The starting design is a 125-residue nanobody that sits against strands and neighbouring loops of a bacterial OB-fold domain-containing protein from Endozoicomonas. Every structure and binding effect described here is computed, and none is measured.

Target sequence: MNKTLTAFLAASTIALTTGNAFAEYTGPGSTPKISDVASINKNPIDDTQVELTGYLTKKIDKETYLFSDGKDSIQVEIDSEDLPHVSINEKTQVKISGEVEAGSFETTEIEVEKISII

Starting design: QVQLVESGGGLVQPGGSLRLSCAASGFDFDDSLMNWVRQPPGKGLEWVSDIDQDGTDKTYADSVEGRFTIIRDNDKKMVYLQMTSLKTEDTAVYYCARGYAYVNFDGFGFNFSYEGQGTQVTVSS

Predicted starting complex, target first:
Amino acid sequence: MNKTLTAFLAASTIALTTGNAFAEYTGPGSTPKISDVASINKNPIDDTQVELTGYLTKKIDKETYLFSDGKDSIQVEIDSEDLPHVSINEKTQVKISGEVEAGSFETTEIEVEKISII
Amino acid sequence: QVQLVESGGGLVQPGGSLRLSCAASGFDFDDSLMNWVRQPPGKGLEWVSDIDQDGTDKTYADSVEGRFTIIRDNDKKMVYLQMTSLKTEDTAVYYCARGYAYVNFDGFGFNFSYEGQGTQVTVSS
């Protein structure tokens, strides 16, 4: 466990204690970016940041797709303008990043912010 | 207002045939994956079949494969289920639905949105 308390003392000049430095903390207690679909499906938490690699296996409707990372599937929303400018299909491996959207009366899905071909 | 109106059910003897119809409105039907699902008496919802947007990719539950055929007509905004060789275990309320079925590593899952009352199919001698 790399706890760097001395680094905080050295880096925490008086001016740094007033900023957003603690809000951007990524050490122990922070939530890492989720990278597998099964973890999202097991415990969906709204606004969780995700980065996933896999396939858009089916088009559900205009901007909704089924995404699989090879083990689990999840619904994803991808605005038409955000799709790659070349043709893709169910065999094209992609990387997507975005946020979990979860709620009491909603299907858990990923709101995709970026998609790229690998 | 999304509407899905199922029809064509009825009472039929084992080995018989029925054709179910679903009239769709209120959404972009041509861009939607469409499904038939059913609810047998006293049981939960069961996925039956799906058909992709242009009608070229069709899949079926093992229990109905070879006996049922899903068809869509995008001009008329209709989905059909042609059922043949009907068995008593096919008795159910049948719904057409938007959504999808999937297989995860640890099981079968699905997410369907259905709006109609369904159509009753009863297979009995």

Numbering is sequential along each chain and follows no antibody scheme. Binder D31 and D50 form salt bridges with target K59 and K58, respectively, while binder L33 pairs backbones with target I60. The binder's long third loop, including Y100, N104, F105 and N111, lies along target L66, K71 to S73, Q75 and T107. This design is the current lead at the outset, and all substitutions are in the binder.

## Candidate 1

Binder N104 rests against target D72 and hydrogen-bonds to the backbone of target S73. Is N104H likely to harm binding?

Yes, the predicted harm is large, and no reliable binding pose emerges. The bulkier ring probably cannot reproduce the amide's bond to the backbone.

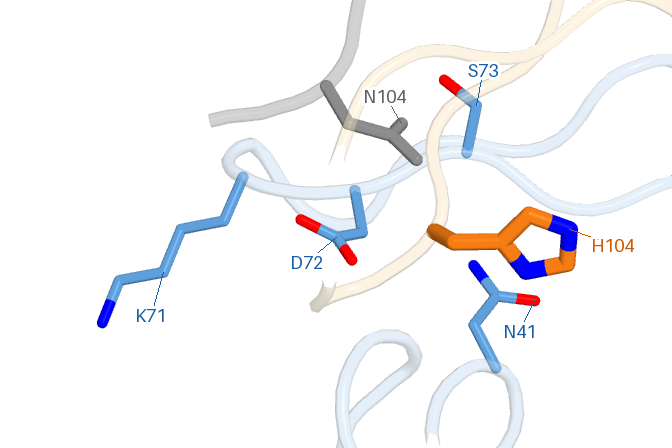
N104H laid onto the lead's pose, with the old side chain gray, the new one orange and target residues, including D72 and S73, blue. Dashes in these pictures mark polar contacts in a single prediction; the text counts only contacts that most of the models share.

## Candidate 2

Binder S32 only grazes target I60 and D61, and binder Q53 hydrogen-bonds to the backbone of target K59. Does S32K+Q53E hurt or help binding?

It is predicted to help, and becomes the current lead. K32 lies against target D61 in a salt bridge, and E53 forms another with target K59. As the pose shifts, binder T59 gains a hydrogen bond to target K58, while binder D31 nears the like charge of target D61. Charge pairing plausibly explains the gain, but neither substitution is tested alone.

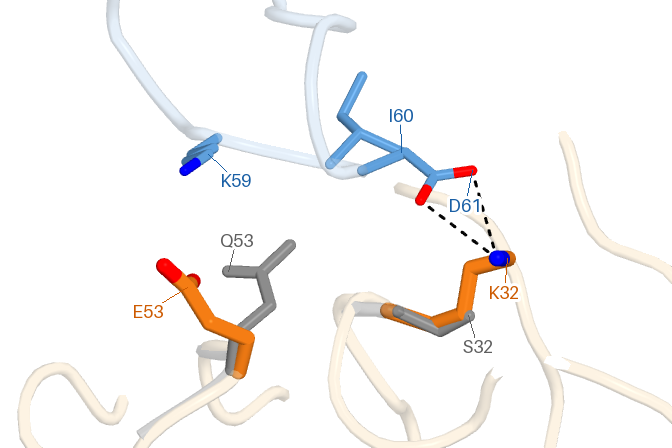
S32K+Q53E beside target K59, I60 and D61, with the old binder laid onto the new pose.

## Candidate 3

Binder N104 still meets target D72 and the S73 backbone. Does N104S lose or gain affinity relative to the current lead?

It loses a great deal of predicted affinity and finds no convincing pose. Serine may be too short to reach the backbone. Since histidine also fails, the site seems to need asparagine's particular geometry.

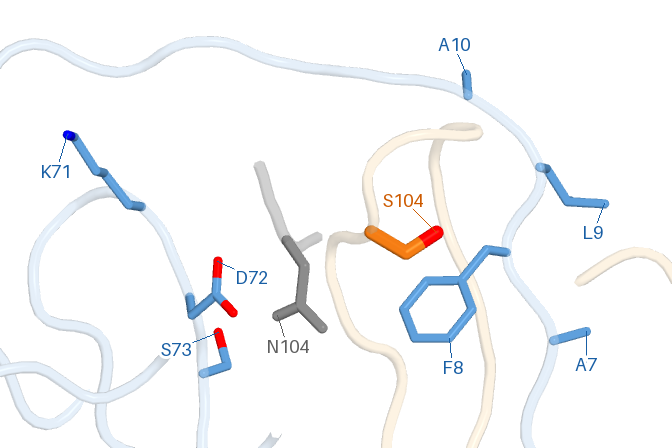
N104S overlaid on the lead's pose near target K71, D72 and S73.

## Candidate 4

Binder D31 sits near the like-charged target D61, and binder N104 bonds to the target's S73 backbone. Is D31R+N104R predicted to strengthen or weaken binding?

It is predicted to weaken binding sharply, leaving the placement uncertain. Arginines look complementary to target D61 and D72, but losing N104 probably outweighs any attraction. The separate effect of D31R is unknown.

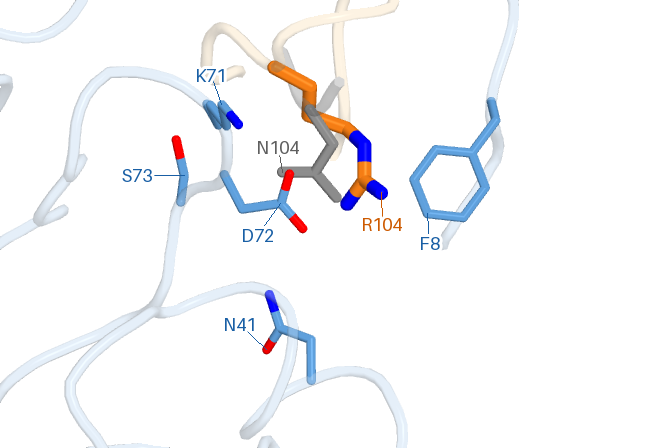
N104R overlaid on the lead's pose near target N41, D72 and S73.

## Candidate 5

Binder F108 and G109 make no lasting contact with the target. Would F108W+G109F be preferred over the current lead?

No, the lead is expected to bind far better, and the candidate has no dependable pose. Lost contacts do not explain this, though the added bulk may distort the loop.

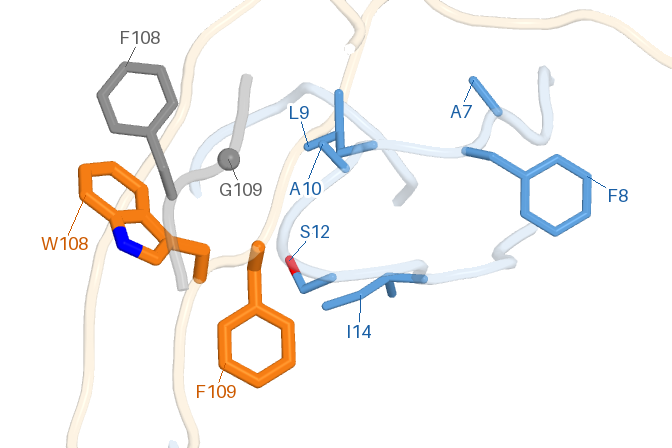
F108W+G109F with target A7, F8, L9 and A10.

## Candidate 6

Binder N111 hydrogen-bonds to target T107, and binder Y114 leans on target K3. Is N111L+Y114W likely to be harmful?

Yes, it is predicted to be very harmful, with no trustworthy complex. Leucine cannot make the amide's hydrogen bond, although the larger tryptophan may also contribute.

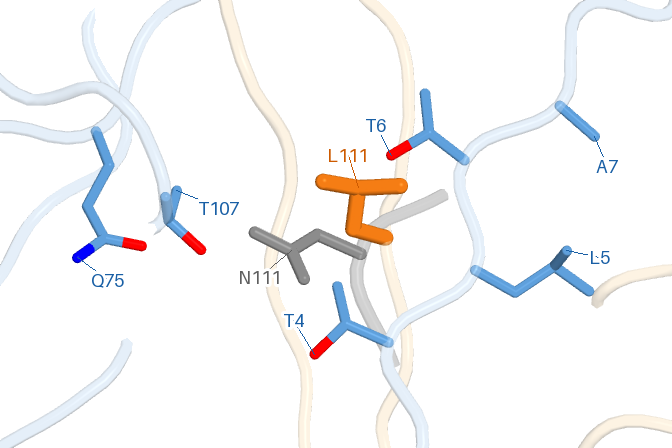
N111L superimposed on the lead's pose near target Q75 and T107.

## Candidate 7

Binder V103 brushes target K71, D72 and S73, while binder G109 has no regular partner. Does V103Y+G109S hurt or help?

It hurts predicted binding badly, and no clear pose remains. Tyrosine might crowd the neighbouring binder N104, or serine might restrict a turn that needs glycine.

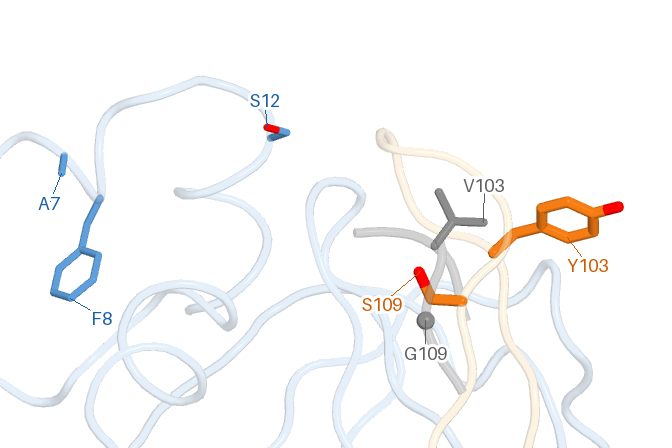
V103Y+G109S with target A7, F8 and S12.

## Candidate 8

Binder F112 lightly touches target L5, and binder Y114 rests on target K3. Does F112E+Y114W lose or gain affinity?

Its computed affinity falls steeply, and its position is unresolved. These modest contacts hardly explain the loss. A charge in place of phenylalanine may upset the loop's own packing, but Y114W could also be responsible.

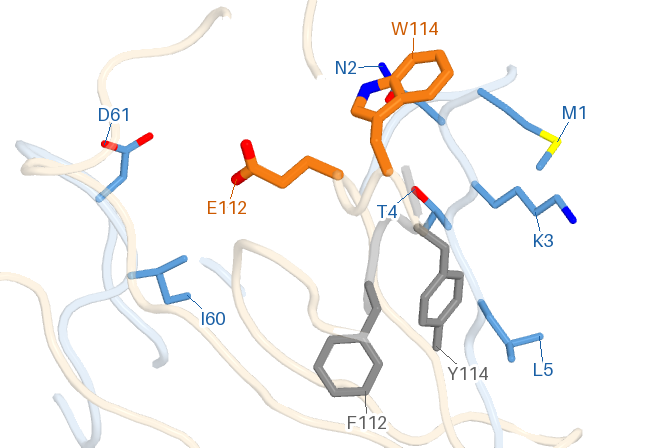
F112E+Y114W laid onto the lead's pose near target K3, T4 and L5.

## Candidate 9

Binder Y100 nestles against target I60, L66 and Q75 and hydrogen-bonds to that glutamine, whereas binder G109 has no consistent contact. Is Y100F+G109S predicted to strengthen or weaken binding?

It is predicted to weaken binding greatly, with no reliable pose. Phenylalanine lacks the hydroxyl, suggesting that the bond to target Q75 matters. However, G109S also appears in candidate 7 and may share the blame.

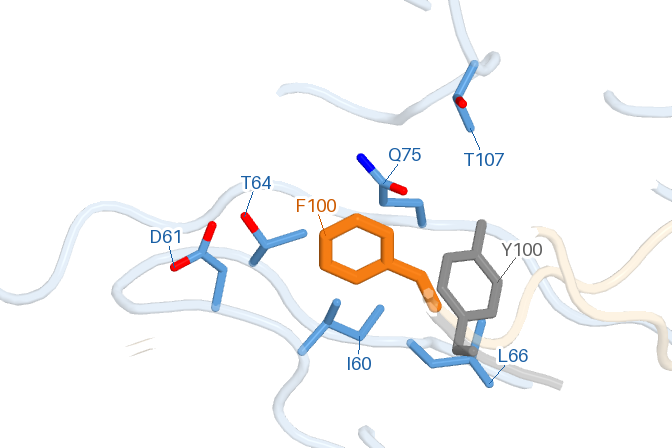
Y100F overlaid on the lead's pose among target I60, L66 and Q75.

## Candidate 10

Binder F105 hydrogen-bonds through its backbone to target K71 and D72. Would F105S be preferred over the current lead?

Yes, it is modelled to bind better and becomes the current lead. The pose shifts, both backbone bonds persist, and serine adds a hydrogen bond to target D72. A small hydroxyl likely suits this charged loop better than a hydrophobic ring.

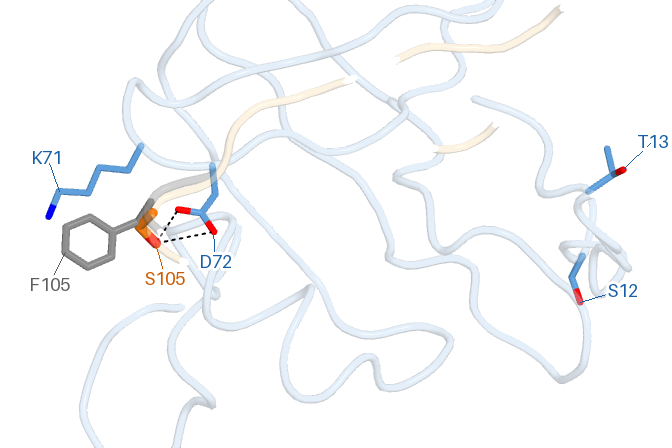
F105S beside target K71 and D72.

## Candidate 11

Binder N111 retains its hydrogen bond to target T107. Is N111P likely to harm binding?

Yes, a severe loss is predicted, and the binder cannot be placed with confidence. Proline removes the amide and constrains the backbone, and either change could be the cause.

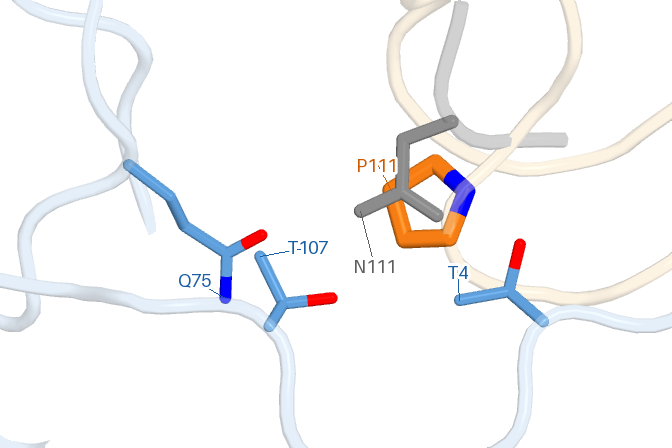
N111P superimposed on the lead's pose near target T4, Q75 and T107.

## Candidate 12

Binder Y100 lies against target I60, L66 and Q75, while binder S113 skims target K3. Does Y100Q+S113H hurt or help?

It is expected to hurt considerably, and no convincing complex forms. Glutamine can hydrogen-bond but probably cannot cover the hydrophobic patch as a ring does. The histidine's share is unknown.

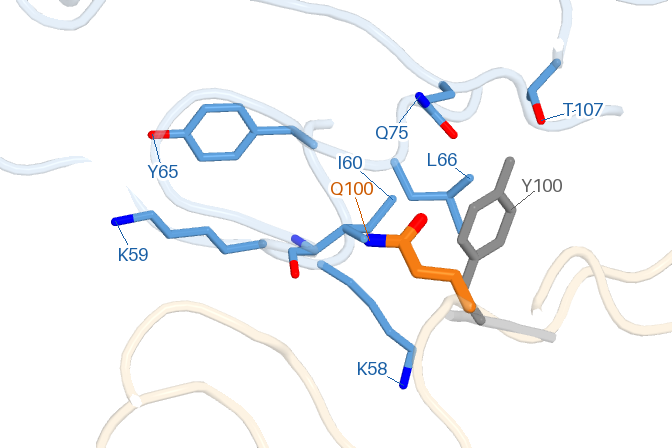
Y100Q laid onto the lead's pose among target I60, L66 and Q75.

## Candidate 13

Binder A101 makes only glancing contact with target L66. Does A101G lose or gain affinity?

It loses much of its predicted affinity and lacks a dependable pose. So slight a contact explains little, but glycine may loosen the loop next to binder Y100.

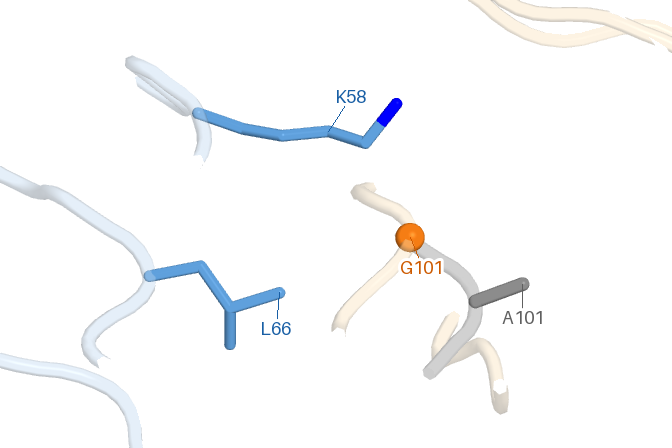
A101G overlaid on the lead's pose near target K58 and L66.

## Candidate 14

Binder K32 forms a salt bridge with target D61, and binder S113 just reaches target K3. Is K32P+S113K predicted to strengthen or weaken binding?

Neither: predicted binding stays about the same, and the lead is kept. In a shifted pose, P32 grazes target I60 and D61, and K113 finds no lasting partner. The salt bridge appears dispensable, unless the new pose or K113 compensates.

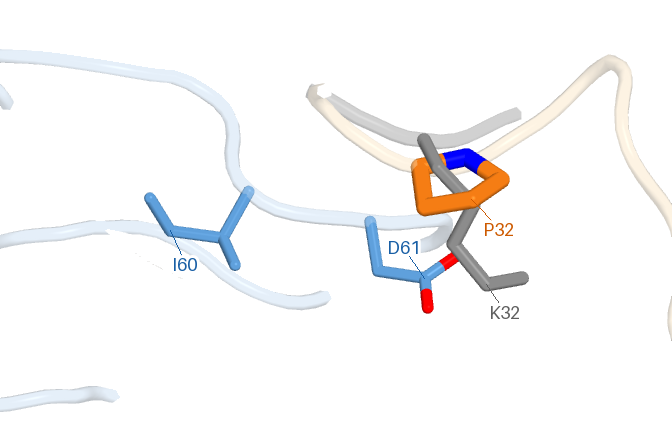
K32P beside target I60 and D61.

## Candidate 15

Binder G109 has no persistent contact, and binder N111 bonds to target T107. Would G109Y+N111V be preferred over the current lead?

No, the lead is predicted to bind far better, and the candidate's placement is uncertain. Valine cannot replace the amide's bond, and tyrosine may disrupt a glycine-dependent bend.

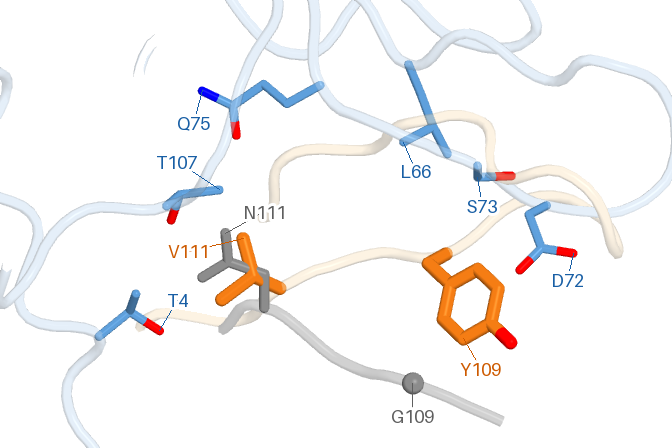
G109Y+N111V superimposed on the lead's pose near target S73, Q75 and T107.

## Candidate 16

Binder E53 pairs with target K59, while binder N104 meets target D72 and the S73 backbone. Is E53Y+N104R likely to be harmful?

Yes, modelled binding is far worse, with no clear pose. Tyrosine gives up a salt bridge, but the earlier single substitutions suggest that losing N104 could be enough.

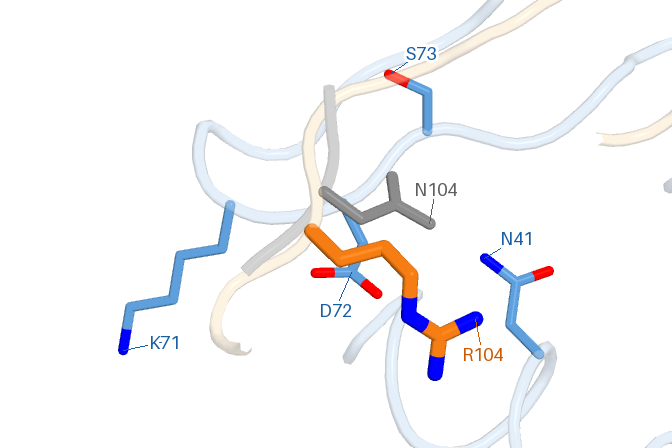
N104R with target N41, K71, D72 and S73.

## Candidate 17

Binder K32 pairs with target D61, and binder A101 brushes target L66. Does K32L+A101F hurt or help?

It hurts predicted binding greatly and leaves no reliable pose. Since candidate 14 tolerates losing the lysine, crowding by phenylalanine is the likelier cause, though it is not isolated.

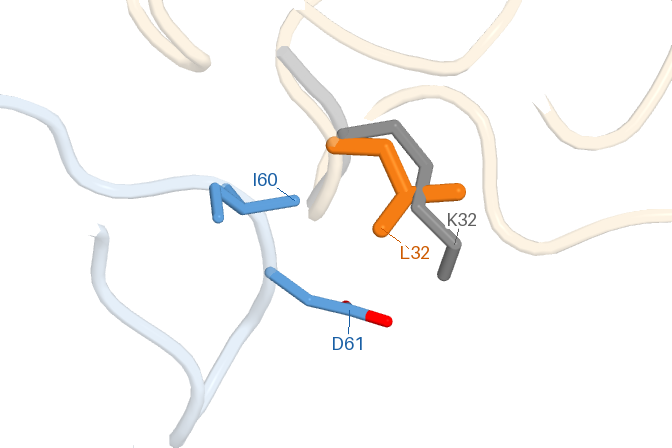
K32L overlaid on the lead's pose beside target I60 and D61.

## Candidate 18

Binder D52 has no stable contact with the target, and binder E53 forms a salt bridge with target K59. Does D52N+E53Q lose or gain affinity?

It gains predicted affinity and becomes the current lead. The restored Q53 lies against target K59 and bonds to its backbone, N52 still has no steady partner, and binder S105 loses its backbone bond to target K71. The contacts alone do not explain the gain. Removing two negative charges may suit this generally acidic target, but neither substitution can take sole credit.

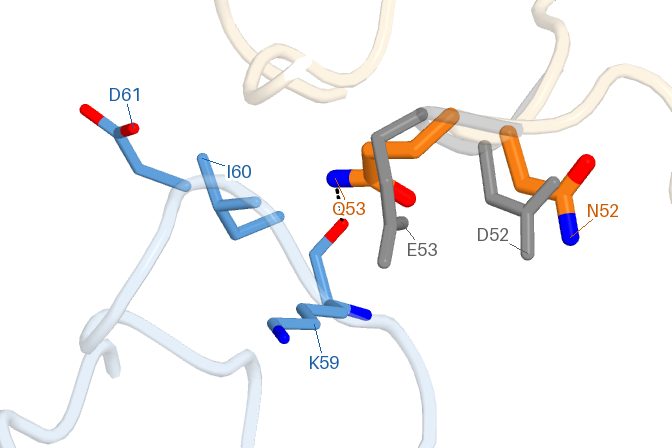
D52N+E53Q beside target K59, I60 and D61.

## What the target wants

The best design overall is candidate 18, which differs from the start by S32K+D52N+F105S. It is predicted to bind far better than the start, with a confidently modelled interface.

Final design: QVQLVESGGGLVQPGGSLRLSCAASGFDFDDKLMNWVRQPPGKGLEWVSDINQDGTDKTYADSVEGRFTIIRDNDKKMVYLQMTSLKTEDTAVYYCARGYAYVNSDGFGFNFSYEGQGTQVTVSS

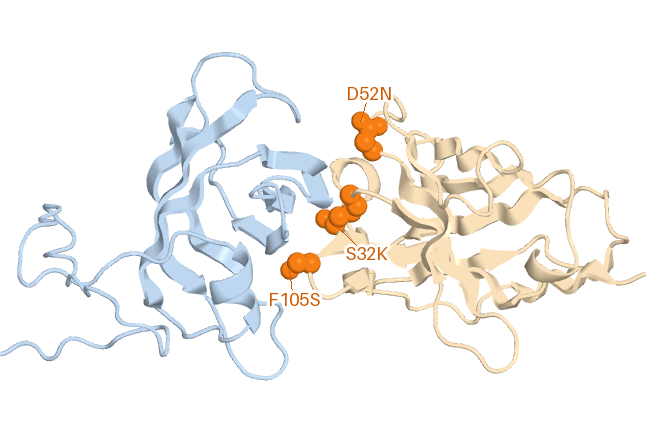
The whole final complex, with the target pale blue, the binder pale orange and the side chains that differ from the start as orange spheres.

Along target K58 to D61, the predictions favor a binder with an acidic D50 facing K58, a hydrophobic L33 against I60, and neutral amides at 52 and 53. Binder L33 and D50 are never varied, so their case rests on contacts alone. Lysine at binder position 32 complements target D61 but seems optional.

In the binder's long loop, the predictions favor tyrosine at 100 for target I60, L66 and Q75, asparagine at 104 for the target's S73 backbone, a small hydroxyl at 105 for target D72, and asparagine at 111 for target T107. The evidence is most direct at 104, 105 and 111, where single substitutions change the outcome.

The predictions argue against replacing binder Y100, N104 or N111, and against trimming A101 to glycine. They also call for caution at binder positions 101, 103, 108, 109, 112 and 114, where paired substitutions that add bulk or charge fare poorly. Residues with little target contact may still hold the loop in the shape this surface needs.